The starting design was a 72-residue helical minibinder, and how it sat on its target, a bacterial nucleotidyltransferase domain-containing protein, could not be modelled with confidence.

Target sequence: MTKVDDTLLQEMTDRLVRTFAPEQVILFGSRAWGRPDEGSDVDLYVIVSESSERPLQRARRALACLSGLQVAKDVLVRTRAEAEKFRDVYASLESQVFEKGRVLYERH

Starting binder sequence: GEAERRRRFLAALDRFNNLMLEAAESESNVTEENIQKIKNVLVEMAALSGDPGYLERRLRFLDQYFGPALRQ

Here is the predicted structure of the unmutated complex.
């Protein structure tokens, strides 16, 4: 198994940035605020400004662009509007991502 | 041993990733049969991971990827 370190996270981030031109890429889950182990997923929340793609198409592109990396990964691609819809919902994924996530990339 | 467990996990991970890409190729590929194949590999990965919460977390993300298409 490829170790999850800053180099792997940077590679994953770079691929997502080239593919989606996002506003942000945010690490969440155990690797951001828990106790990760070798089998722990890399959980990434990608925020784009807008998208004409259906959710499955976004998921396919995310999976394809990270192809070949031997790491367990879960990547969600949401528009800013979609992410903000649940930001203030108690116990939502989005509330935790925005509260406790580690921002790996932010567009300036 | 530990080395064999790691090797089996990586092999399962590769199969999981390929099944995910195949199922995501079009909405017509999002079927109960194809999703069950992915779930079966997740069960194998969970057993190899040693993490009691692994399966539940991965199933939640699987629903994020395919749930809307299945519900149509």
């Amino acid at each position: 198994m490829t170790k999850v370190d800053d180099t792997l996270l940077q590679e994953m981030t770079d691929r997502l940035v080239r593919t989606f031109a996002p506003e942000q890429v945010i690490l969440f889950g155990s690797r951001a605020w828990g106790r990760p182990d070798e089998g722990s997923d890399v959980d990434l929340y990608v925020i784009v400004s807008e998208s004409s793609e259906r959710p499955l198409q976004r998921a396919r592109r995310a999976l394809a662009c990270l192809s070949g990396l031997q790491v367990a990964k879960d990547v969600l691609v949401r528009t800013r509007a979609e992410a903000e819809k649940f930001r203030d919902v108690y116990a939502s994924l989005e509330s935790q991502v925005f509260e406790k996530g580690r921002v790996l990339y932010e567009r300036h | 041993g530990e080395a064999e467990r790691r090797r089996r996990f990586l092999a399962a991970l590769d199969r999981f990733n390929n099944l995910m890409l195949e199922a995501a190729e079009s909405e017509s590929n999002v079927t109960e049969e194809n999703i069950q194949k992915i779930k079966n590999v997740l069960v194998e990965m969970a057993a190899l991971s040693g993490d009691p919460g692994y399966l539940e977390r991965r199933l939640r993300f699987l629903d994020q990827y395919f749930g809307p298409a299945l519900r149509q």

Every structure and every change in binding described here was computed, and none was measured. Each round mutated the template, the best binder up to that point.

Round 1 changed F to R at position 16, in the binder's first helix, and predicted affinity was far higher. The binder now took a defined position, with its R16 forming salt bridges to target D41 and D74 and a hydrogen bond to the backbone of target K73. A positive charge probably suited these acids better than a nonpolar ring. This variant became the template.

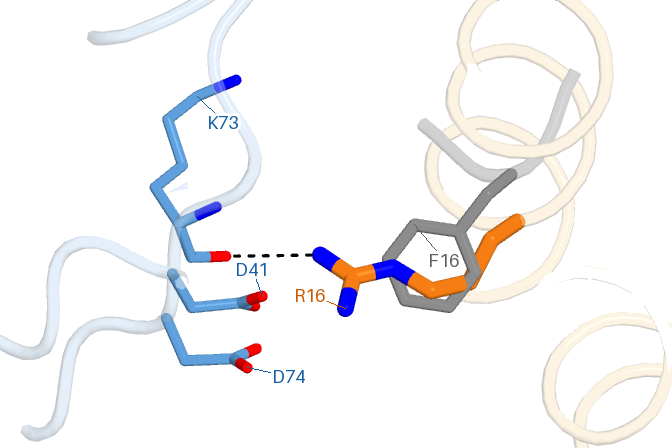
F to R at position 16, with the old side chain gray, the new one orange, and target D41, K73 and D74 blue. Each close-up shows one of several predicted models, with close polar atoms joined by dashes; the text follows the consensus of the predictions, so the two can differ.

Round 2 combined R to K at position 16 with R to L at position 58, a pair computed to be strongly unfavorable. In the template, R58 in the binder's third helix formed salt bridges with target D41, D43 and D74. Leucine cannot do that, a plausible cause, but the variant could not be placed reliably and the two mutations were not separated.

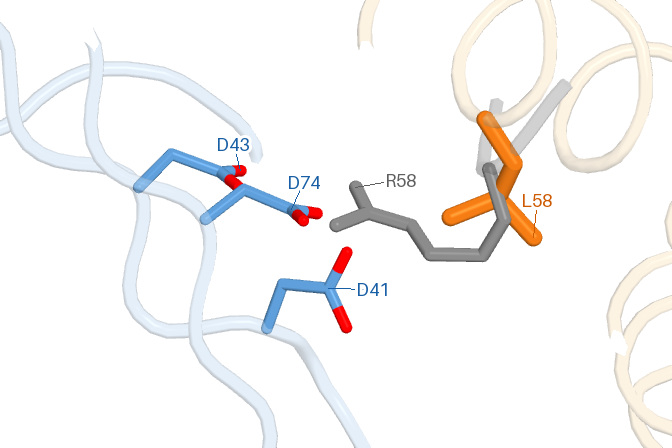
R to L at position 58, with target D41, D43 and D74.

In round 3, R to K at position 58 lowered predicted affinity. Lysine kept the same salt bridges, yet binder L13, L21 and A24 lost their packing against target V71, A64 and R60, respectively. The shorter side chain may have shifted how this template sat.

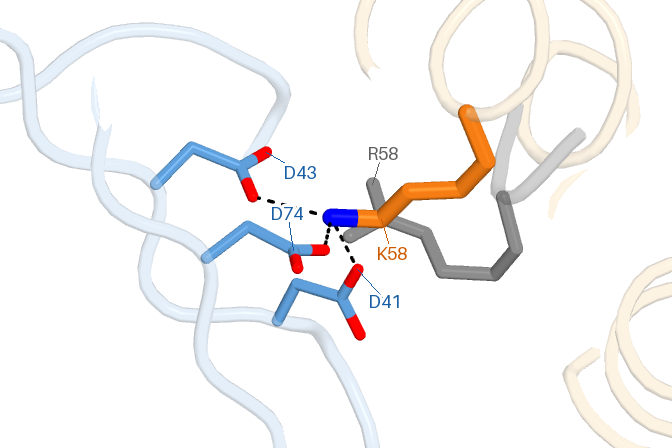
R to K at position 58, with target D41, D43 and D74.

Round 4, A to W at position 24, was predicted to be deleterious. The alanine had rested against target L56 and R60, its backbone hydrogen-bonded to target Q57. Tryptophan reached target A59 and L63 as well but lost that bond, suggesting that so large a ring disturbed the fit even as it touched more surface.

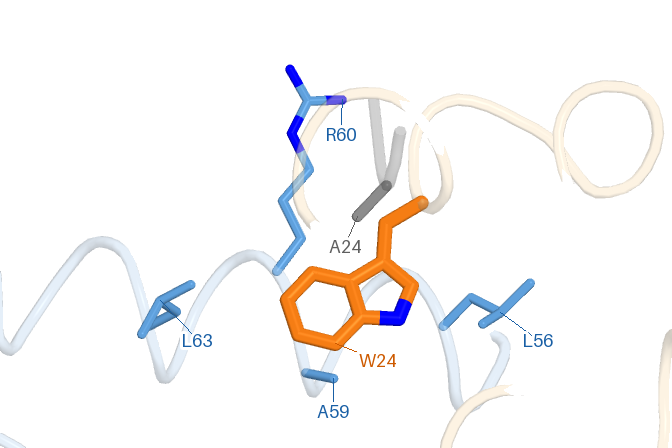
A to W at position 24, beside target L56, A59, R60 and L63.

Round 5 paired S to D at position 26 with R to V at position 58, and predicted affinity fell sharply. No dependable model of the complex emerged. Binder S26, in a loop, had only grazed target L56 and Q57, so removing the charge at position 58 was the likelier cause, though not an isolated one.

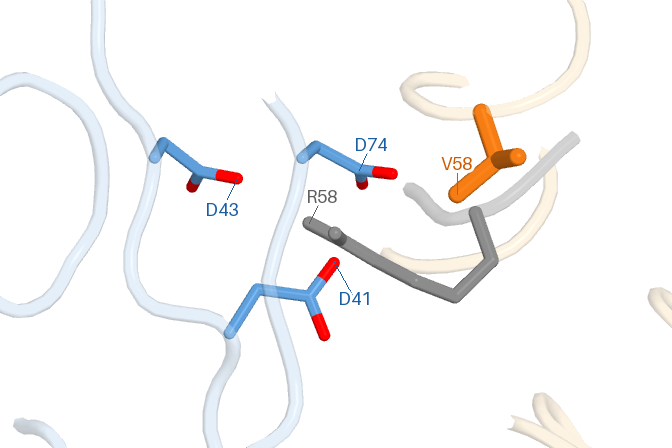
R to V at position 58, with target D41, D43 and D74.

Round 6 introduced R to E at position 6 and F to W at position 61, together predicted to be highly deleterious. Binder R6 had lain against target M1, and binder F61 against target F28, D43 and D74. The variant's placement was uncertain, leaving open whether the reversed charge, the larger ring or both were responsible.

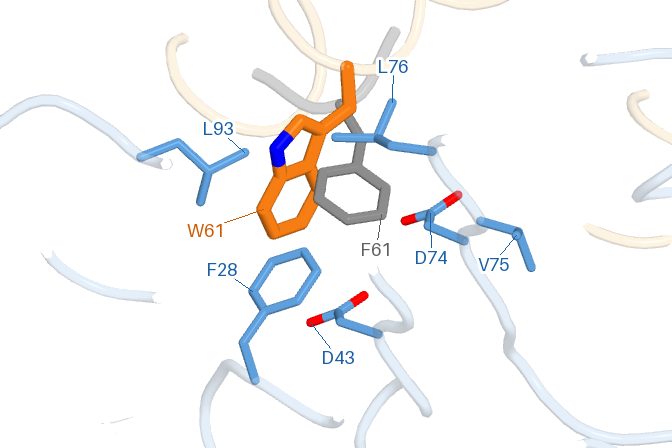
F to W at position 61, among target F28, D43, D74, V75, L76 and L93.

For round 7, F to R at position 61 was computed to be very unfavorable. The phenylalanine's packing gave way to a complex with no clear arrangement. Despite the nearby acids, this spot apparently needed a nonpolar partner for target F28.

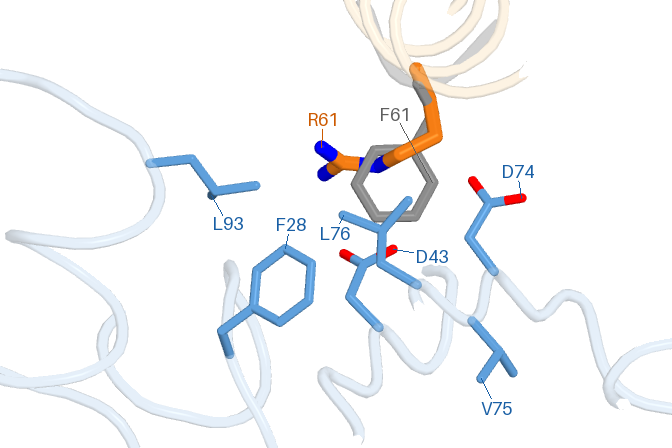
F to R at position 61, among target F28, D43, D74, V75, L76 and L93.

Round 8 changed R to A at position 16, giving lower predicted affinity. Alanine kept none of the arginine's contacts and made no lasting ones of its own. Binder Y54 and Y65 also lost their hydrogen bonds to target D41 and D74, and binder R58 its salt bridge to target D43. Position 16 thus seemed to support a wider polar network.

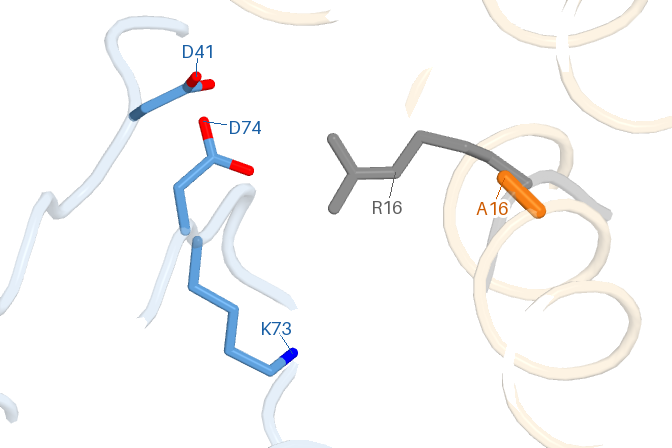
R to A at position 16, near target D41, K73 and D74.

In round 9, N to H at position 17 was predicted to be beneficial. Asparagine had only brushed target K73, whereas histidine packed against target L63 and S67 and hydrogen-bonded to the latter. Its ring, offering both a flat surface and polar nitrogens, probably suited this mixed patch. Binder L13 also gained contact with target Q70, and H17 joined the template.

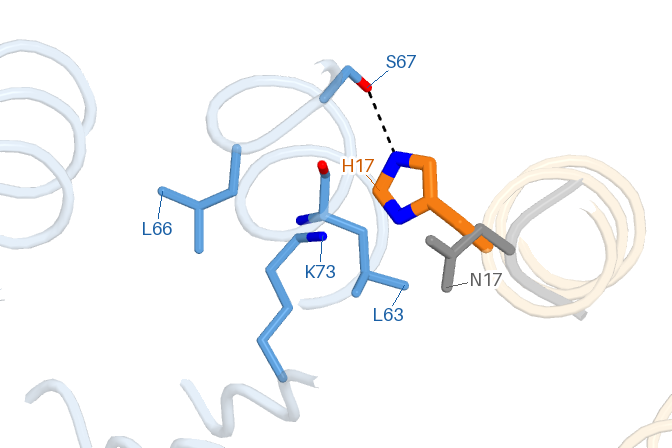
N to H at position 17, beside target L63, L66, S67 and K73.

Round 10, F to I at position 9, left predicted affinity far lower. The phenylalanine had leaned on target M1 and G39. A shorter, branched side chain may not have reached them, but the variant's position was too uncertain to confirm this.

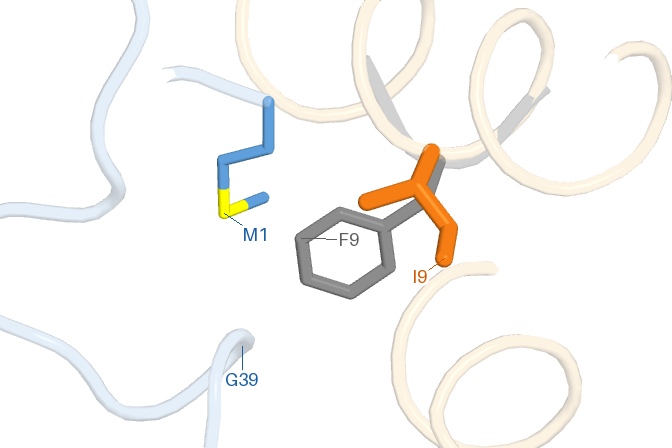
F to I at position 9, with the variant laid onto the template's pose near target M1 and G39.

Round 11 joined A to L at position 24 with R to K at position 58, and the pair was predicted to be neutral. Leucine added contact with target A59, and lysine kept the arginine's salt bridges. Binder Y65 lost its packing with target L63, while a potentially repulsive approach of binder D51 to target D37 disappeared. These effects may have cancelled, and the template stayed unchanged.

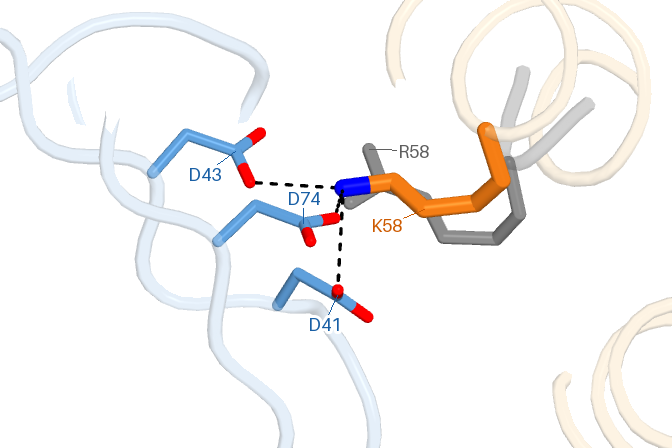
R to K at position 58, facing target D41, D43 and D74.

Round 12 combined L to F at position 21 with R to K at position 58, which was computed to be strongly unfavorable. Lysine again held the salt bridges. The phenylalanine kept contact with target A64 but traded target L63 for R60. Binder H17 lost its hydrogen bond to target S67, and binder L13 and M20 lost packing, hinting that the first helix had shifted, although neither mutation could be blamed alone.

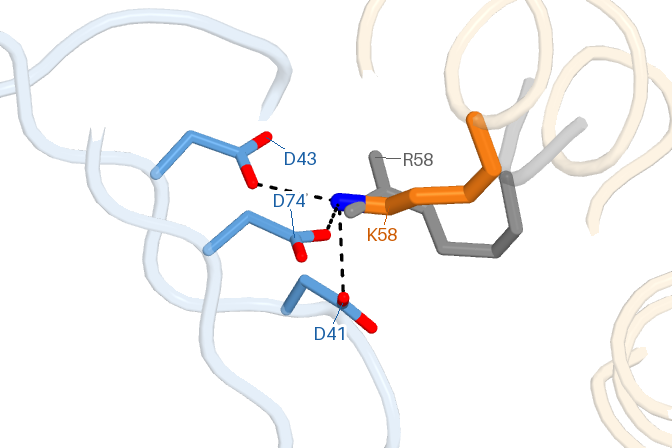
R to K at position 58, near target D41, D43 and D74.

With R to Y at position 6 in round 13, predicted affinity was lower. Tyrosine still touched target M1 and hydrogen-bonded to the target backbone at T2 instead of M1. It could not replace the arginine's salt bridge to target E38, which was probably the important loss.

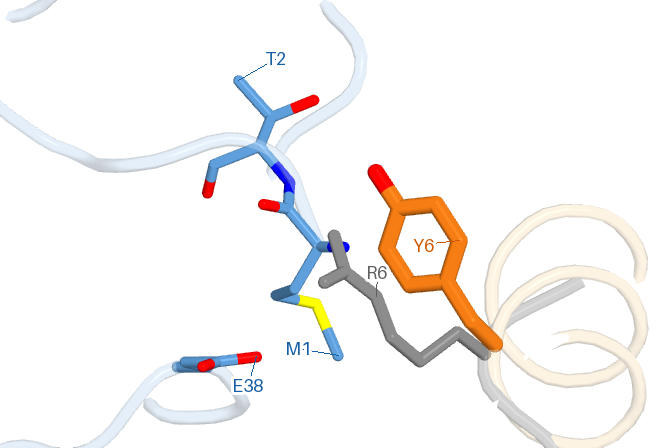
R to Y at position 6, beside target M1, T2 and E38.

Round 14 brought H to N at position 17 and F to W at position 61, a combination predicted to be severely deleterious. Asparagine gave up the histidine's hold on target L63 and S67, while tryptophan added contact with target D43. Undoing round 9 likely explained part of the drop, but the tryptophan's share was unknown.

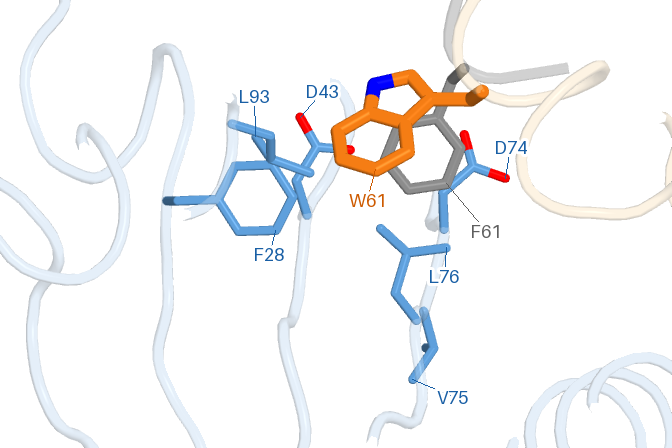
F to W at position 61, with target F28, D43, D74, V75, L76 and L93.

In round 15, R to K at position 16 left predicted affinity about the same. Lysine formed a salt bridge with target D74 in place of the arginine's links to target D41 and the K73 backbone. Positive charge seemed to matter more here than the exact partner. The template kept R16.

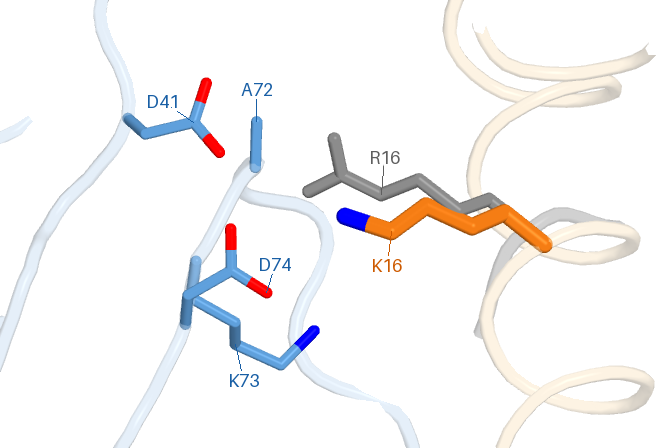
R to K at position 16, near target D41, A72, K73 and D74.

Round 16, L to A at position 13, was computed to be strongly favorable. Leucine had pressed against the target loop at Q70, V71 and A72, whereas alanine touched only A72. Binder F9, H17 and Y54 gained packing with target A72, K73 and D41, respectively, although F9 left target M1. Binder D51 also no longer sat close to target D37. The leucine had perhaps acted as a wedge, and A13 entered the template.

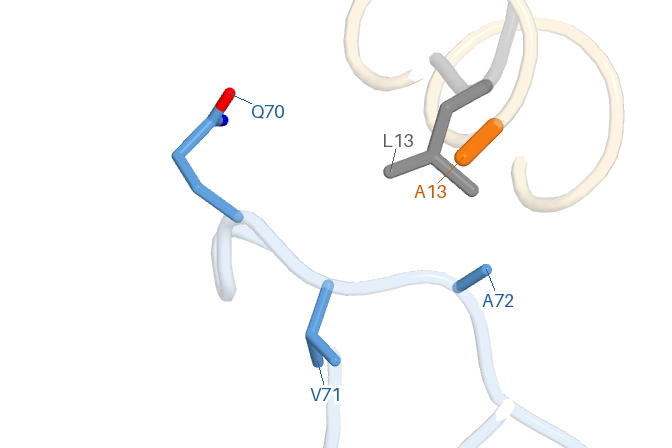
L to A at position 13, beside target Q70, V71 and A72.

Round 17 coupled R to P at position 16 with F to W at position 61, and predicted affinity was much lower. Proline, which tends to disrupt helices, lost the salt bridges to target D41 and D74, and binder Y54 let go of target D41. Tryptophan added contact with target L76, and binder D14 gained a salt bridge to target K73, apparently without compensating. The two mutations' effects could not be separated.

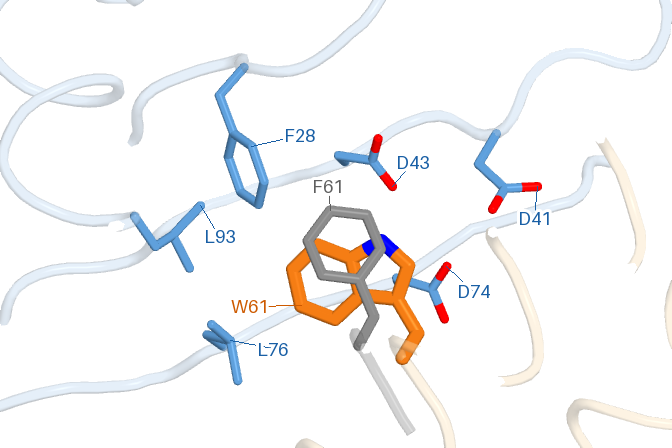
F to W at position 61, among target F28, D41, D43, D74, L76 and L93.

Round 18 paired R to K at position 58 with F to L at position 61, together predicted to be beneficial. Lysine retained the salt bridges, and leucine stayed against target F28 and D74 while losing D43. Binder R6 gained packing with target E38 and binder Y65 a hydrogen bond to target D74, though binder R16 lost its bridge to target D41. The two smaller side chains may have fitted well together, but neither was tested alone on this template. Both were carried forward.

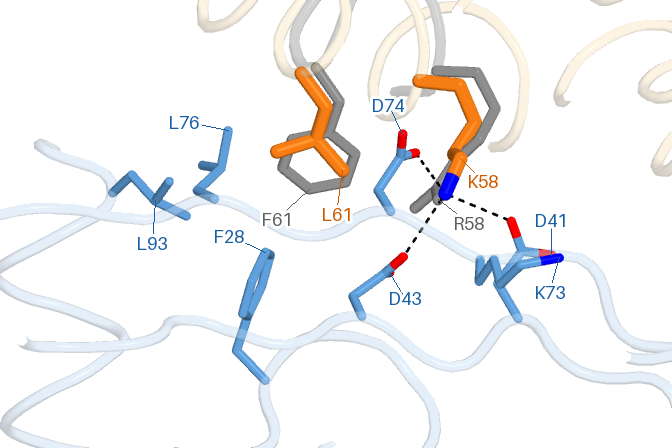
F to L at position 61 and R to K at position 58, with target F28, D41, D43, K73, D74, L76 and L93.

The best design overall carried R16, H17, A13, K58 and L61, with a confidently modelled interface and far higher predicted affinity than the start.

Final binder sequence: GEAERRRRFLAAADRRHNLMLEAAESESNVTEENIQKIKNVLVEMAALSGDPGYLERKLRLLDQYFGPALRQ

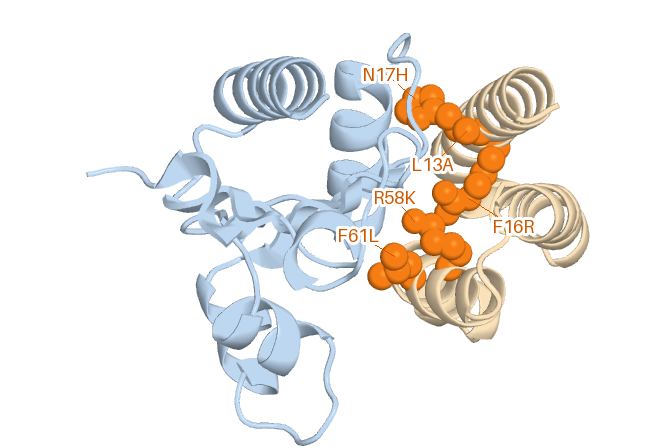
The final complex, with the target pale blue, the binder pale orange, and side chains that differ from the start as orange spheres.

The predictions favored a binder that met the target's acidic cluster of D41, D43 and D74 with positive charges at positions 16 and 58, supported by hydrogen bonds from binder Y54 and Y65. Either arginine or lysine served at 16, while the value of lysine at 58 appeared to depend on the rest of the sequence. Along the first helix, they favored arginine at 6 for target E38, phenylalanine at 9, a small residue at 13 beside target A72, and histidine at 17 for target L63 and S67. Binder position 61 suited a moderately sized nonpolar side chain against target F28.

The changes to avoid, by these predictions, were removing positive charge from binder positions 6, 16 or 58, and placing isoleucine at 9, tryptophan at 24 or arginine at 61. Phenylalanine at 21 and tryptophan at 61 were also suspect, although they, like uncharged residues at 58, appeared only alongside other mutations.